The target is a bacterial GCN5-related N-acetyltransferase.

Target sequence: MEYYFENLSNEDRKPVIDIFNHYIENSFAAYFENKVSYDFFNGFMRISEGYPRIAVKSNNGELIGFALLRPYNPIPTFRRTAVISYFIKPTHIRKGIGKSILENLIGKAKEMGIDSILASISSLNEISINFHLKNGFMKCGVLSKVGHKFGKDFDEILMQKIL

Starting nanobody, numbered sequentially along the chain: ELQLVESGGGLVQAGGSLTVSCAASGRTFSLLTMGWSRQAPGKERELVAGIRFDGVTSYADTVKGRFTISRDNAKNTLYLQMNSLKPEDTAMYYCAAIKIVGESFFEEYWGQGTQVTVSG

Predicted starting complex, target first:
């Protein structure tokens, strides 16, 4: 394999935020309009506390992606539902890494008693929508024209995979 | 509005112990995922310990086995017990909380920090 998974840790701060900022500035895959500081990494770690979170690294140790689950809602009624986020360095997309991330996180989710995974995807990110459809997610909601970025309106597409 | 105020920092000898506290004001404390981060001079803030709203904890490898995070929901207070302190633990210690806002957002809240200095 050309890559491996590790638990996300403090050492991953800079490359994680560099990947995230790339998507902020160049896509609808991240909803922020402006780059975030490296301190924003603390937010990723805190929101995913006690949930699966992984670094994707090439065999030479370069971080090429990251992924996490986080709670849908902290109220105990919702404890079996998680939200997924992942980002892959653009030079490494379309190499099957996204499917491997999903399989890894789904396995860990089942182990901790999660039975529903949600994704929030911009309507202008058709590649991600199609990828999730092919991997067992279904569209479960549309929030019409709730987003605006780069001078364009977009819908928030809610997708769900029942485990 | 959620406000976080740290206290309990100070000077301590290597090998010693110290407890820092974070008092939270405002909204529902029991629904917050919280934690401690630290920043040494010239370095980025690093995560030290976290505690999820339901009590699940985690620790950075550098403090595991020496530090204990806990929370008291009745007092709206977060604690970090630091044992076997090393000079490398010298830093400004910050309390942090995360509030989930919608499906794709969260808000981070930070305190002003409390200084911990470990002398050899």
């Amino acid at each position: 394999m050309e890559y491996y998974f590790e638990n996300l840790s403090n050492e991953d701060r800079k490359p994680v935020i560099d990947i995230f900022n790339h998507y902020i500035e160049n896509s609808f895959a991240a909803y922020f309009e402006n780059k975030v500081s490296y301190d924003f990494f603390n937010g990723f770690m805190r929101i995913s506390e006690g949930y699966p979170r992984i670094a994707v690294k090439s065999n030479n140790g370069e971080l090429i992606g990251f992924a996490l689950l986080r709670p849908y809602n902290p109220i105990p009624t919702f404890r079996r539902t998680a939200v997924i986020s992942y980002f892959i360095k653009p030079t490494h997309i379309r190499k099957g890494i996204g499917k491997s991330i999903l399989e890894n996180l789904i396995g860990k989710a089942k182990e901790m008693g999660i039975d529903s995974i949600l994704a929030s995807i911009s309507s202008l990110n058709e590649i991600s929508i199609n990828f999730h459809l092919k991997n067992g997610f279904m569209k479960c909601g549309v929030l019409s024209k709730v987003g605006h970025k780069f001078g364009k309106d977009f819908d928030e597409i809610l997708m769900q995979k029942i485990l | 509005e959620l406000q976080l105020v740290e206290s309990g920092g100070g000077l301590v000898q290597a090998g010693g112990s110290l407890t820092v506290s974070c008092a939270a004001s405002g909204r529902t404390f029991s629904l917050l995922t919280m934690g401690w981060s630290r920043q040494a001079p010239g370095k980025e803030r690093e995560l030290v310990a976290g505690i999820r709203f339901d009590g699940v904890t985690s620790y950075a490898d550098t403090v595991k086995g020496r530090f204990t995070i806990s929370r008291d929901n009745a007092k709206n207070t977060l604690y970090l017990q630091m044992n076997s302190l090393k000079p490398e633990d010298t830093a400004m210690y910050y309390c942090a909380a995360i509030k989930i806002v919608g499906e794709s957002f969260f808000e981070e809240y930070w305190g002003q920090g409390t200084q911990v200095t470990v002398s050899g």

All structures and binding effects described here are computed predictions, and none has been measured.

## F53T and I98R

What happens when two hydrophobic binder residues turn polar, through F53T in CDR2 and I98R in CDR3? The variant comes out far behind the starting design in the prediction. Originally, Phe53 rests against the target's loop prolines Pro71 and Pro74, and Ile98 against its helix residues Arg46 and Ile47. The variant cannot be placed reliably on the target, so disruption of either patch is only a plausible explanation.

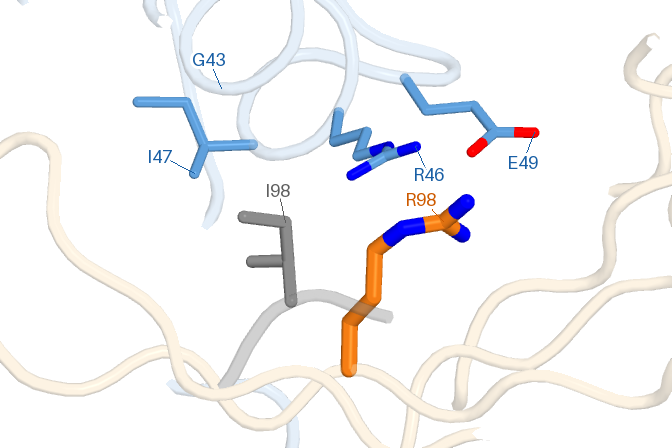
I98R near target Gly43, Arg46, Ile47 and Glu49, with the old side chain gray, the new one orange and target residues blue. In every panel, a dashed line is a polar contact in that particular model; the text goes by what most predictions agree on, which may be fewer bonds.

## E103V and F106W

How does CDR3 respond to E103V with F106W? The pair is predicted to improve binding greatly, and this variant becomes the parent for further mutations. Val103 keeps the glutamate's backbone hydrogen bond to target Arg70 and its contacts with Tyr72 and Leu158, while adding the target's strand residues Val83 and Leu118. Trp106 still touches target Phe40 and Ile47, but trades Gly43 for Phe44 and Arg70. Removing a charge from nonpolar surroundings and enlarging an aromatic ring could both help, though their shares cannot be separated.

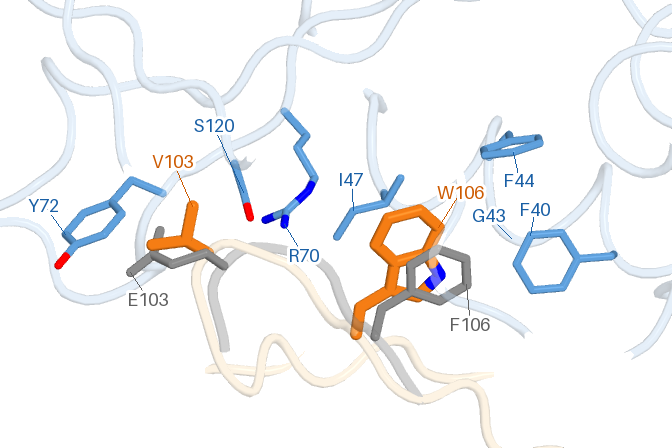
E103V and F106W among target Phe40, Phe44, Ile47, Arg70 and Tyr72.

## F53M

Can methionine stand in for the CDR2 phenylalanine? F53M is far inferior to the parent by the score. Met53 reaches target Pro74 but no longer Pro71, and binder Leu31 loses its own contact with Pro74. Since methionine is also hydrophobic, shape probably matters: a flat ring can cover both prolines in a way that this flexible chain does not.

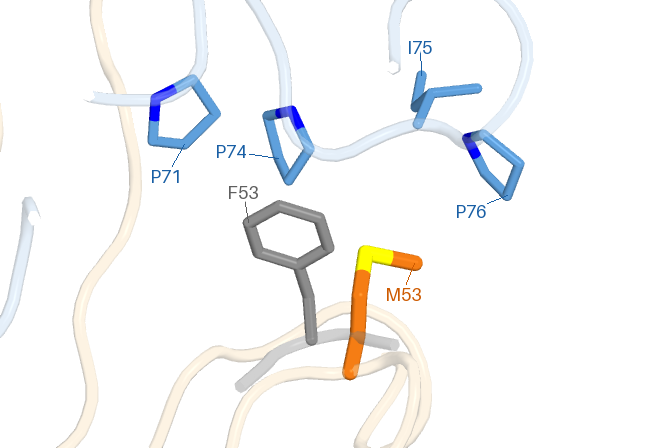
F53M beside target Pro71, Pro74, Ile75 and Pro76.

## R52E and F105D

What do two acidic substitutions do, R52E in CDR2 and F105D in CDR3? They are predicted to impair binding severely. In the parent, Arg52 hydrogen-bonds to the target backbone at Glu49 and Gly50 and lies against Tyr51, while binder Phe105 touches target Tyr31. No trustworthy arrangement emerges for the variant. Repulsion from Glu49 and loss of an aromatic contact are both possible causes.

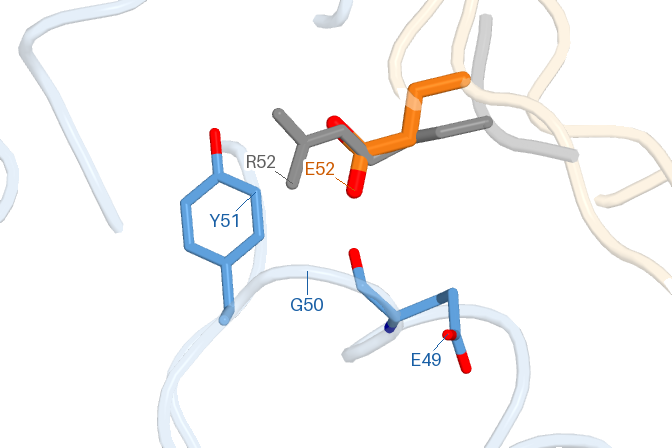
R52E next to target Glu49, Gly50 and Tyr51.

## I100L and V103L

Does it matter if two CDR3 side chains become leucine, through I100L and V103L? The variant comes out about level in the prediction, and the parent is retained. Leu100 keeps target Ile47 and Pro71 while exchanging Pro74 for Arg70. Leu103 keeps its backbone bond and its contacts with target Tyr72 and Val83, swapping Leu118 and Leu158 for Ser120. These positions seem to tolerate some variation in aliphatic shape.

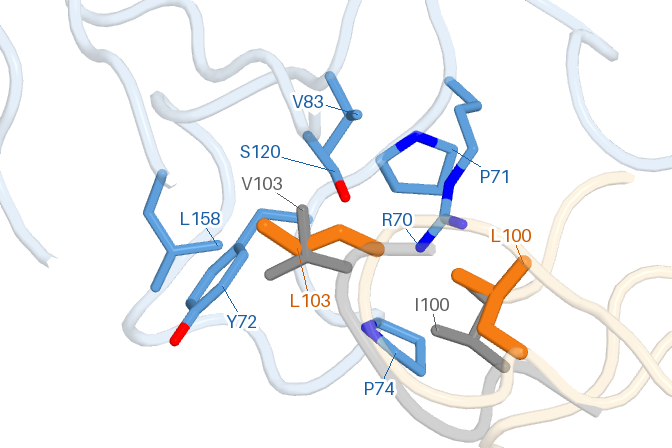
V103L and I100L with target Arg70, Pro71, Tyr72, Pro74 and Val83.

## G35D and V103L

What if V103L is paired instead with G35D in CDR1? This combination falls far behind the parent in the prediction. Gly35 only grazes target Arg46, whereas Asp35 forms a salt bridge with it. However, that arginine loses its hydrogen bonds to binder Ser37 and the Trp36 backbone. Leu103 keeps most of valine's contacts and is tolerated in the previous variant, so suspicion falls on Asp35, whose salt bridge may not repay the bonds lost.

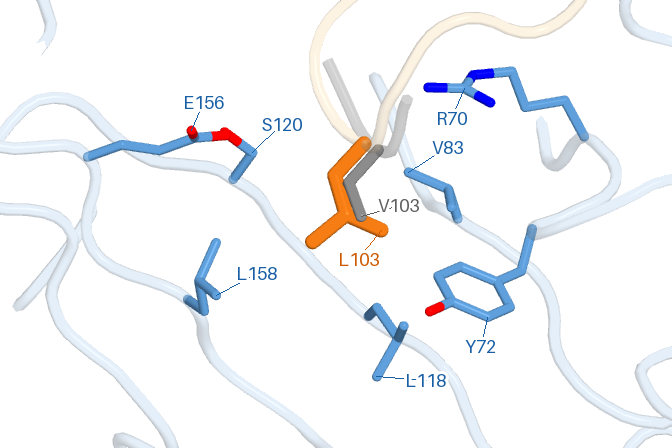
V103L amid target Arg70, Tyr72, Val83, Leu118 and Leu158.

## S104F and E108D

How do S104F and E108D fare together in CDR3? The variant is inferior by the score. Phe104 spreads over the target's strands, including Val83, Leu118 and Leu158, but gives up serine's hydrogen bond to Glu156 and contact with Tyr31. Asp108 replaces a hydrogen bond to the target's Gly43 backbone with a salt bridge to Arg46, which again parts from binder Trp36 and Ser37. The lost hydrogen bonds may outweigh the added packing.

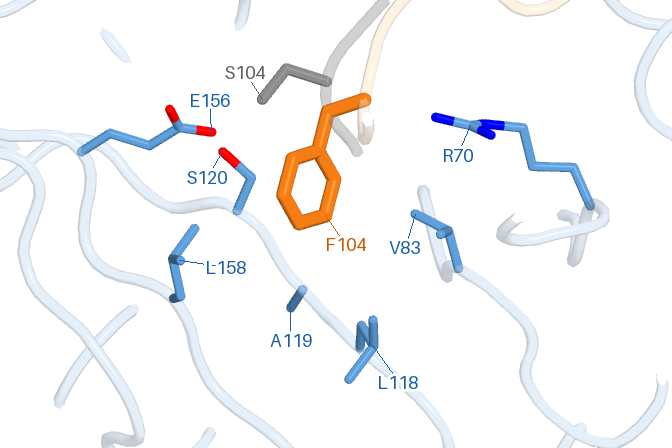
S104F with target Val83, Leu118, Ser120, Glu156 and Leu158.

## G50V and R52W

What follows from adding hydrophobic bulk to CDR2 with G50V and R52W? Predicted binding is greatly impaired. The binder's Gly50 lies at the edge of target Arg46, where valine might crowd it. Tryptophan is also unlikely to reproduce the hydrogen bonds from binder Arg52 to the target's loop backbone. Both ideas remain tentative because the variant's position on the target is uncertain.

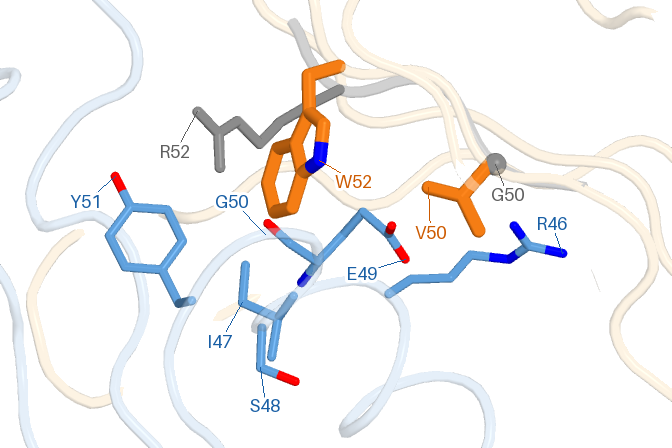
R52W and G50V, laid onto the parent's pose, near target Arg46, Glu49, Gly50 and Tyr51.

## M34Y

What is the effect of M34Y alone, in CDR1? It is far inferior to the parent by the score. Both side chains scarcely reach target Arg46, so direct contacts do not explain the result. Elsewhere, binder Ala49 loses a backbone hydrogen bond to Arg46, and binder Glu44 loses a salt bridge to target Arg13. An indirect effect on the nanobody's shape or seating is possible.

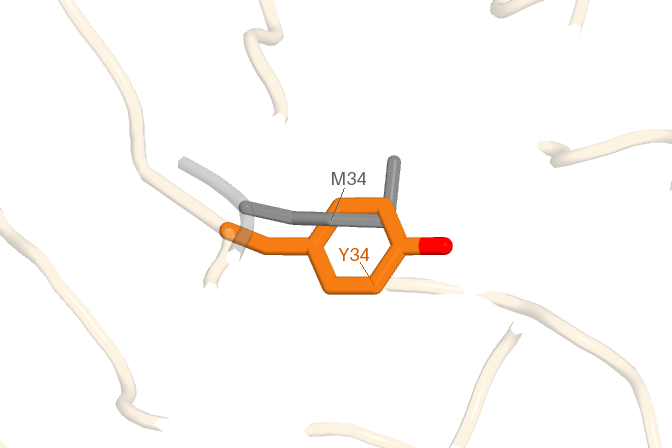
M34Y, with no target residue close enough to be drawn.

## G35Y and F105I

Where does G35Y in CDR1, combined with F105I in CDR3, leave the design? It comes out far behind in the prediction. Tyr35 leans on target Arg46 and hydrogen-bonds to it, but the bonds from binder Trp36 and Ser37 disappear, as with Asp35. Ile105 also loses phenylalanine's contact with target Tyr31. Either mutation could be costly, although both replacements of Gly35 suggest that the space it leaves is useful.

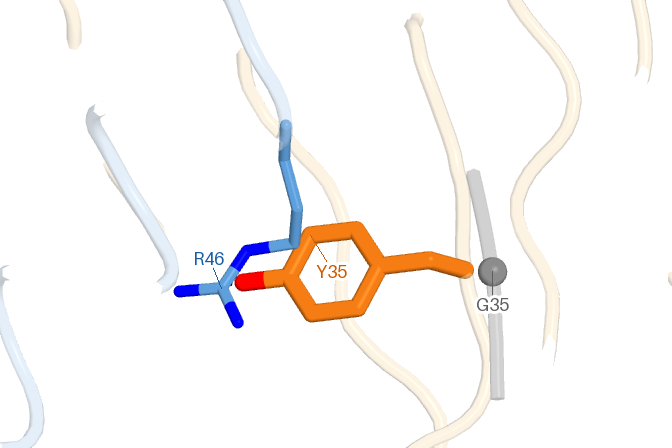
G35Y beside target Arg46.

## F53R and W106F

What if F53R in CDR2 accompanies W106F, which restores the original CDR3 phenylalanine? Together they are predicted to impair binding sharply. Arg53 hydrogen-bonds to the target's Pro74 backbone and reaches Pro76, but leaves Pro71. Phe106 regains target Gly43 while giving up Phe44 and Arg70. Two aromatic contact sites change at once, so this variant cannot apportion the loss.

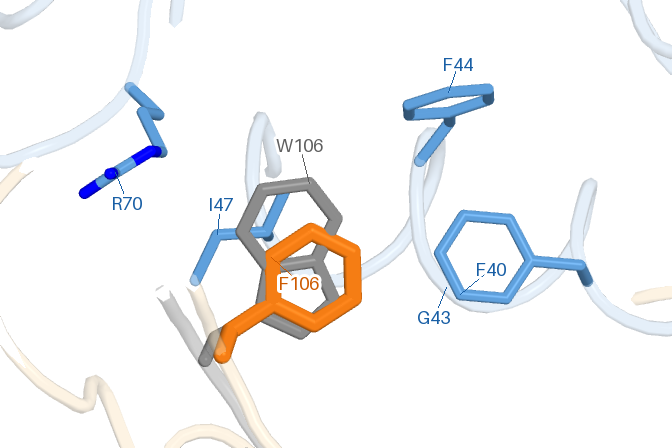
W106F among target Phe40, Gly43, Phe44, Ile47 and Arg70.

## G102T

Does giving a CDR3 glycine a side chain, with G102T, make a difference? It is predicted to improve binding, and this variant becomes the parent. The contacts offer no clear reason: Thr102 makes the same backbone hydrogen bond to target Arg70, and binder Val103 even loses touch with target Leu158. Threonine is less flexible than glycine, so it may help hold the loop in its bound shape.

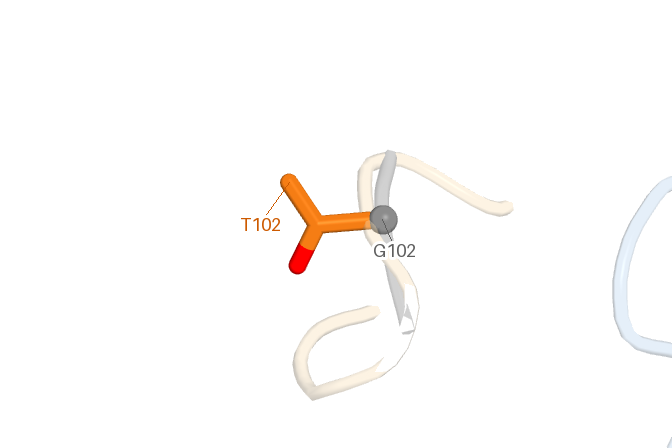
G102T, with no target residue near enough to appear.

## F53R

How does F53R behave when Trp106 stays in place? The variant is far inferior to the new parent by the score. Arg53 again exchanges target Pro71 for Pro76 and a hydrogen bond to the Pro74 backbone, while binder Leu31 loses Pro74. This mutation is therefore enough for a large predicted loss. As with methionine, the likely cost is the missing ring across both prolines.

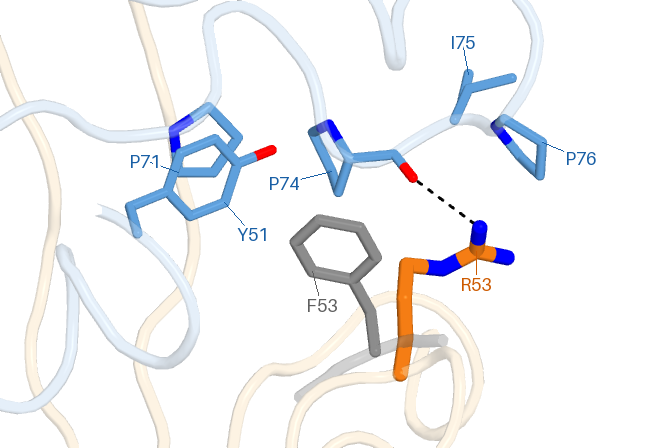
F53R near target Tyr51, Pro71, Pro74 and Pro76.

## F53Y and S58T

What about two conservative CDR2 mutations, F53Y and S58T? They come out behind the parent in the prediction. Tyr53 keeps both target prolines and adds a hydrogen bond to Tyr51. Thr58 preserves serine's hydrogen bond to target Glu49 and also packs against it. These contacts do not account for the decline, though stripping water from the added hydroxyl could carry a cost.

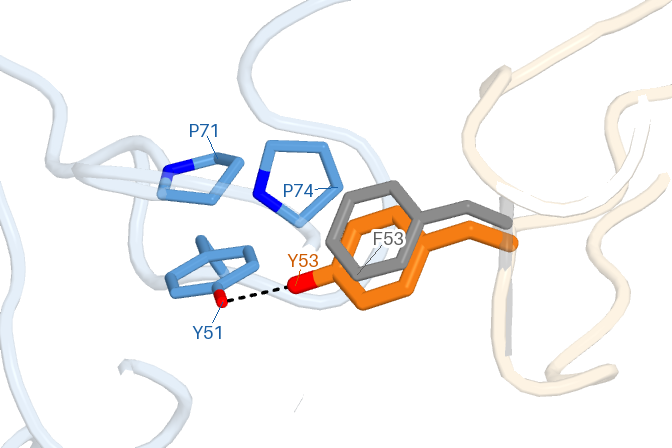
F53Y with target Tyr51, Pro71 and Pro74.

## T57N and I98V

How does the design respond to T57N in CDR2 and I98V in CDR3? The variant is superior by the score and becomes the parent. Asn57, like threonine, only brushes target Glu49, and Val98 retains isoleucine's contacts with target Arg46 and Ile47. Nearby, Glu49 gains packing from binder Thr33 and a backbone hydrogen bond from binder Ser58, although some contacts elsewhere are lost. The smaller valine may let the surfaces settle differently, but neither mutation is tested alone.

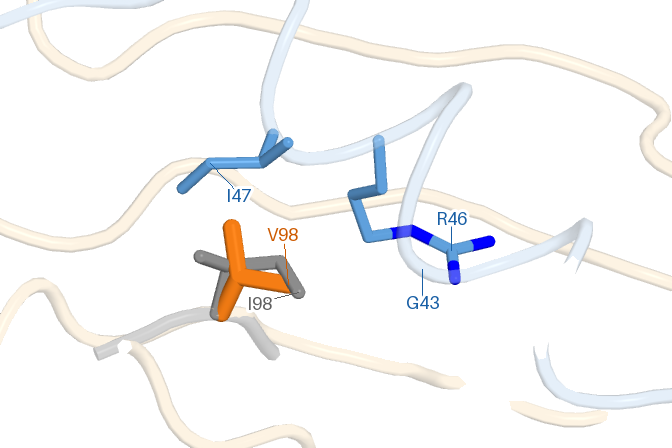
I98V beside target Gly43, Arg46 and Ile47.

## F53W and S58N

What does a larger CDR2 ring, F53W, do alongside S58N? The pair is predicted to impair binding, so the parent stays. Trp53 covers both target prolines and adds a hydrogen bond to the Pro74 backbone. Asn58 keeps the backbone bond to target Glu49 but loses the one made by serine's side chain. That loss, the extra bulk, or both may be responsible.

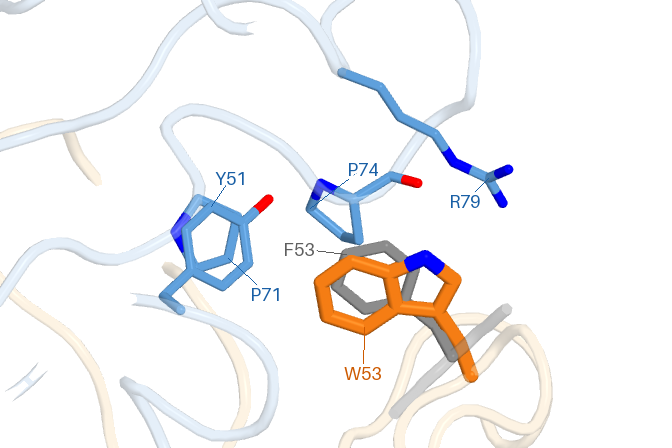
F53W near target Tyr51, Pro71, Pro74 and Arg79.

## What the predictions favor

The best design carries T57N, I98V, G102T, E103V and F106W. It comes out far ahead of the start in the prediction, with a confidently modelled interface.

Final sequence: ELQLVESGGGLVQAGGSLTVSCAASGRTFSLLTMGWSRQAPGKERELVAGIRFDGVNSYADTVKGRFTISRDNAKNTLYLQMNSLKPEDTAMYYCAAVKIVTVSFWEEYWGQGTQVTVSG

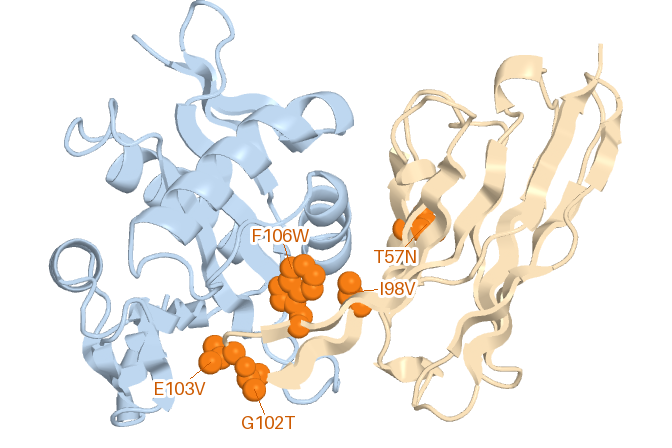
The final complex, with the target pale blue, the binder pale orange and side chains that differ from the start as orange spheres.

The predictions favor a largely hydrophobic CDR3. Trp106 lies against the target helix at Phe40, Phe44 and Ile47, and aliphatic side chains at binder positions 98, 100 and 103 extend the contact across helix, loop and strands. Threonine is preferred to glycine at 102, where the backbone bonds to target Arg70. Binder Ser104 and Glu108 supply hydrogen bonds, and replacing them together is disfavored.

In CDR2, phenylalanine is the favored partner at position 53 for target Pro71 and Pro74. Variants with other aromatic rings there, each carrying a second mutation, lose less than those with none. Binder Arg52 and Ser58 provide polar partners for the target loop around Glu49.

Around target Arg46, the predictions favor keeping binder Gly35 and Gly50 small, retaining Met34 and preserving the Ser37 hydrogen bond. They argue against putting charges in place of the hydrophobic contacts, and against pursuing a new salt bridge or hydrogen bond at the expense of interactions already in place.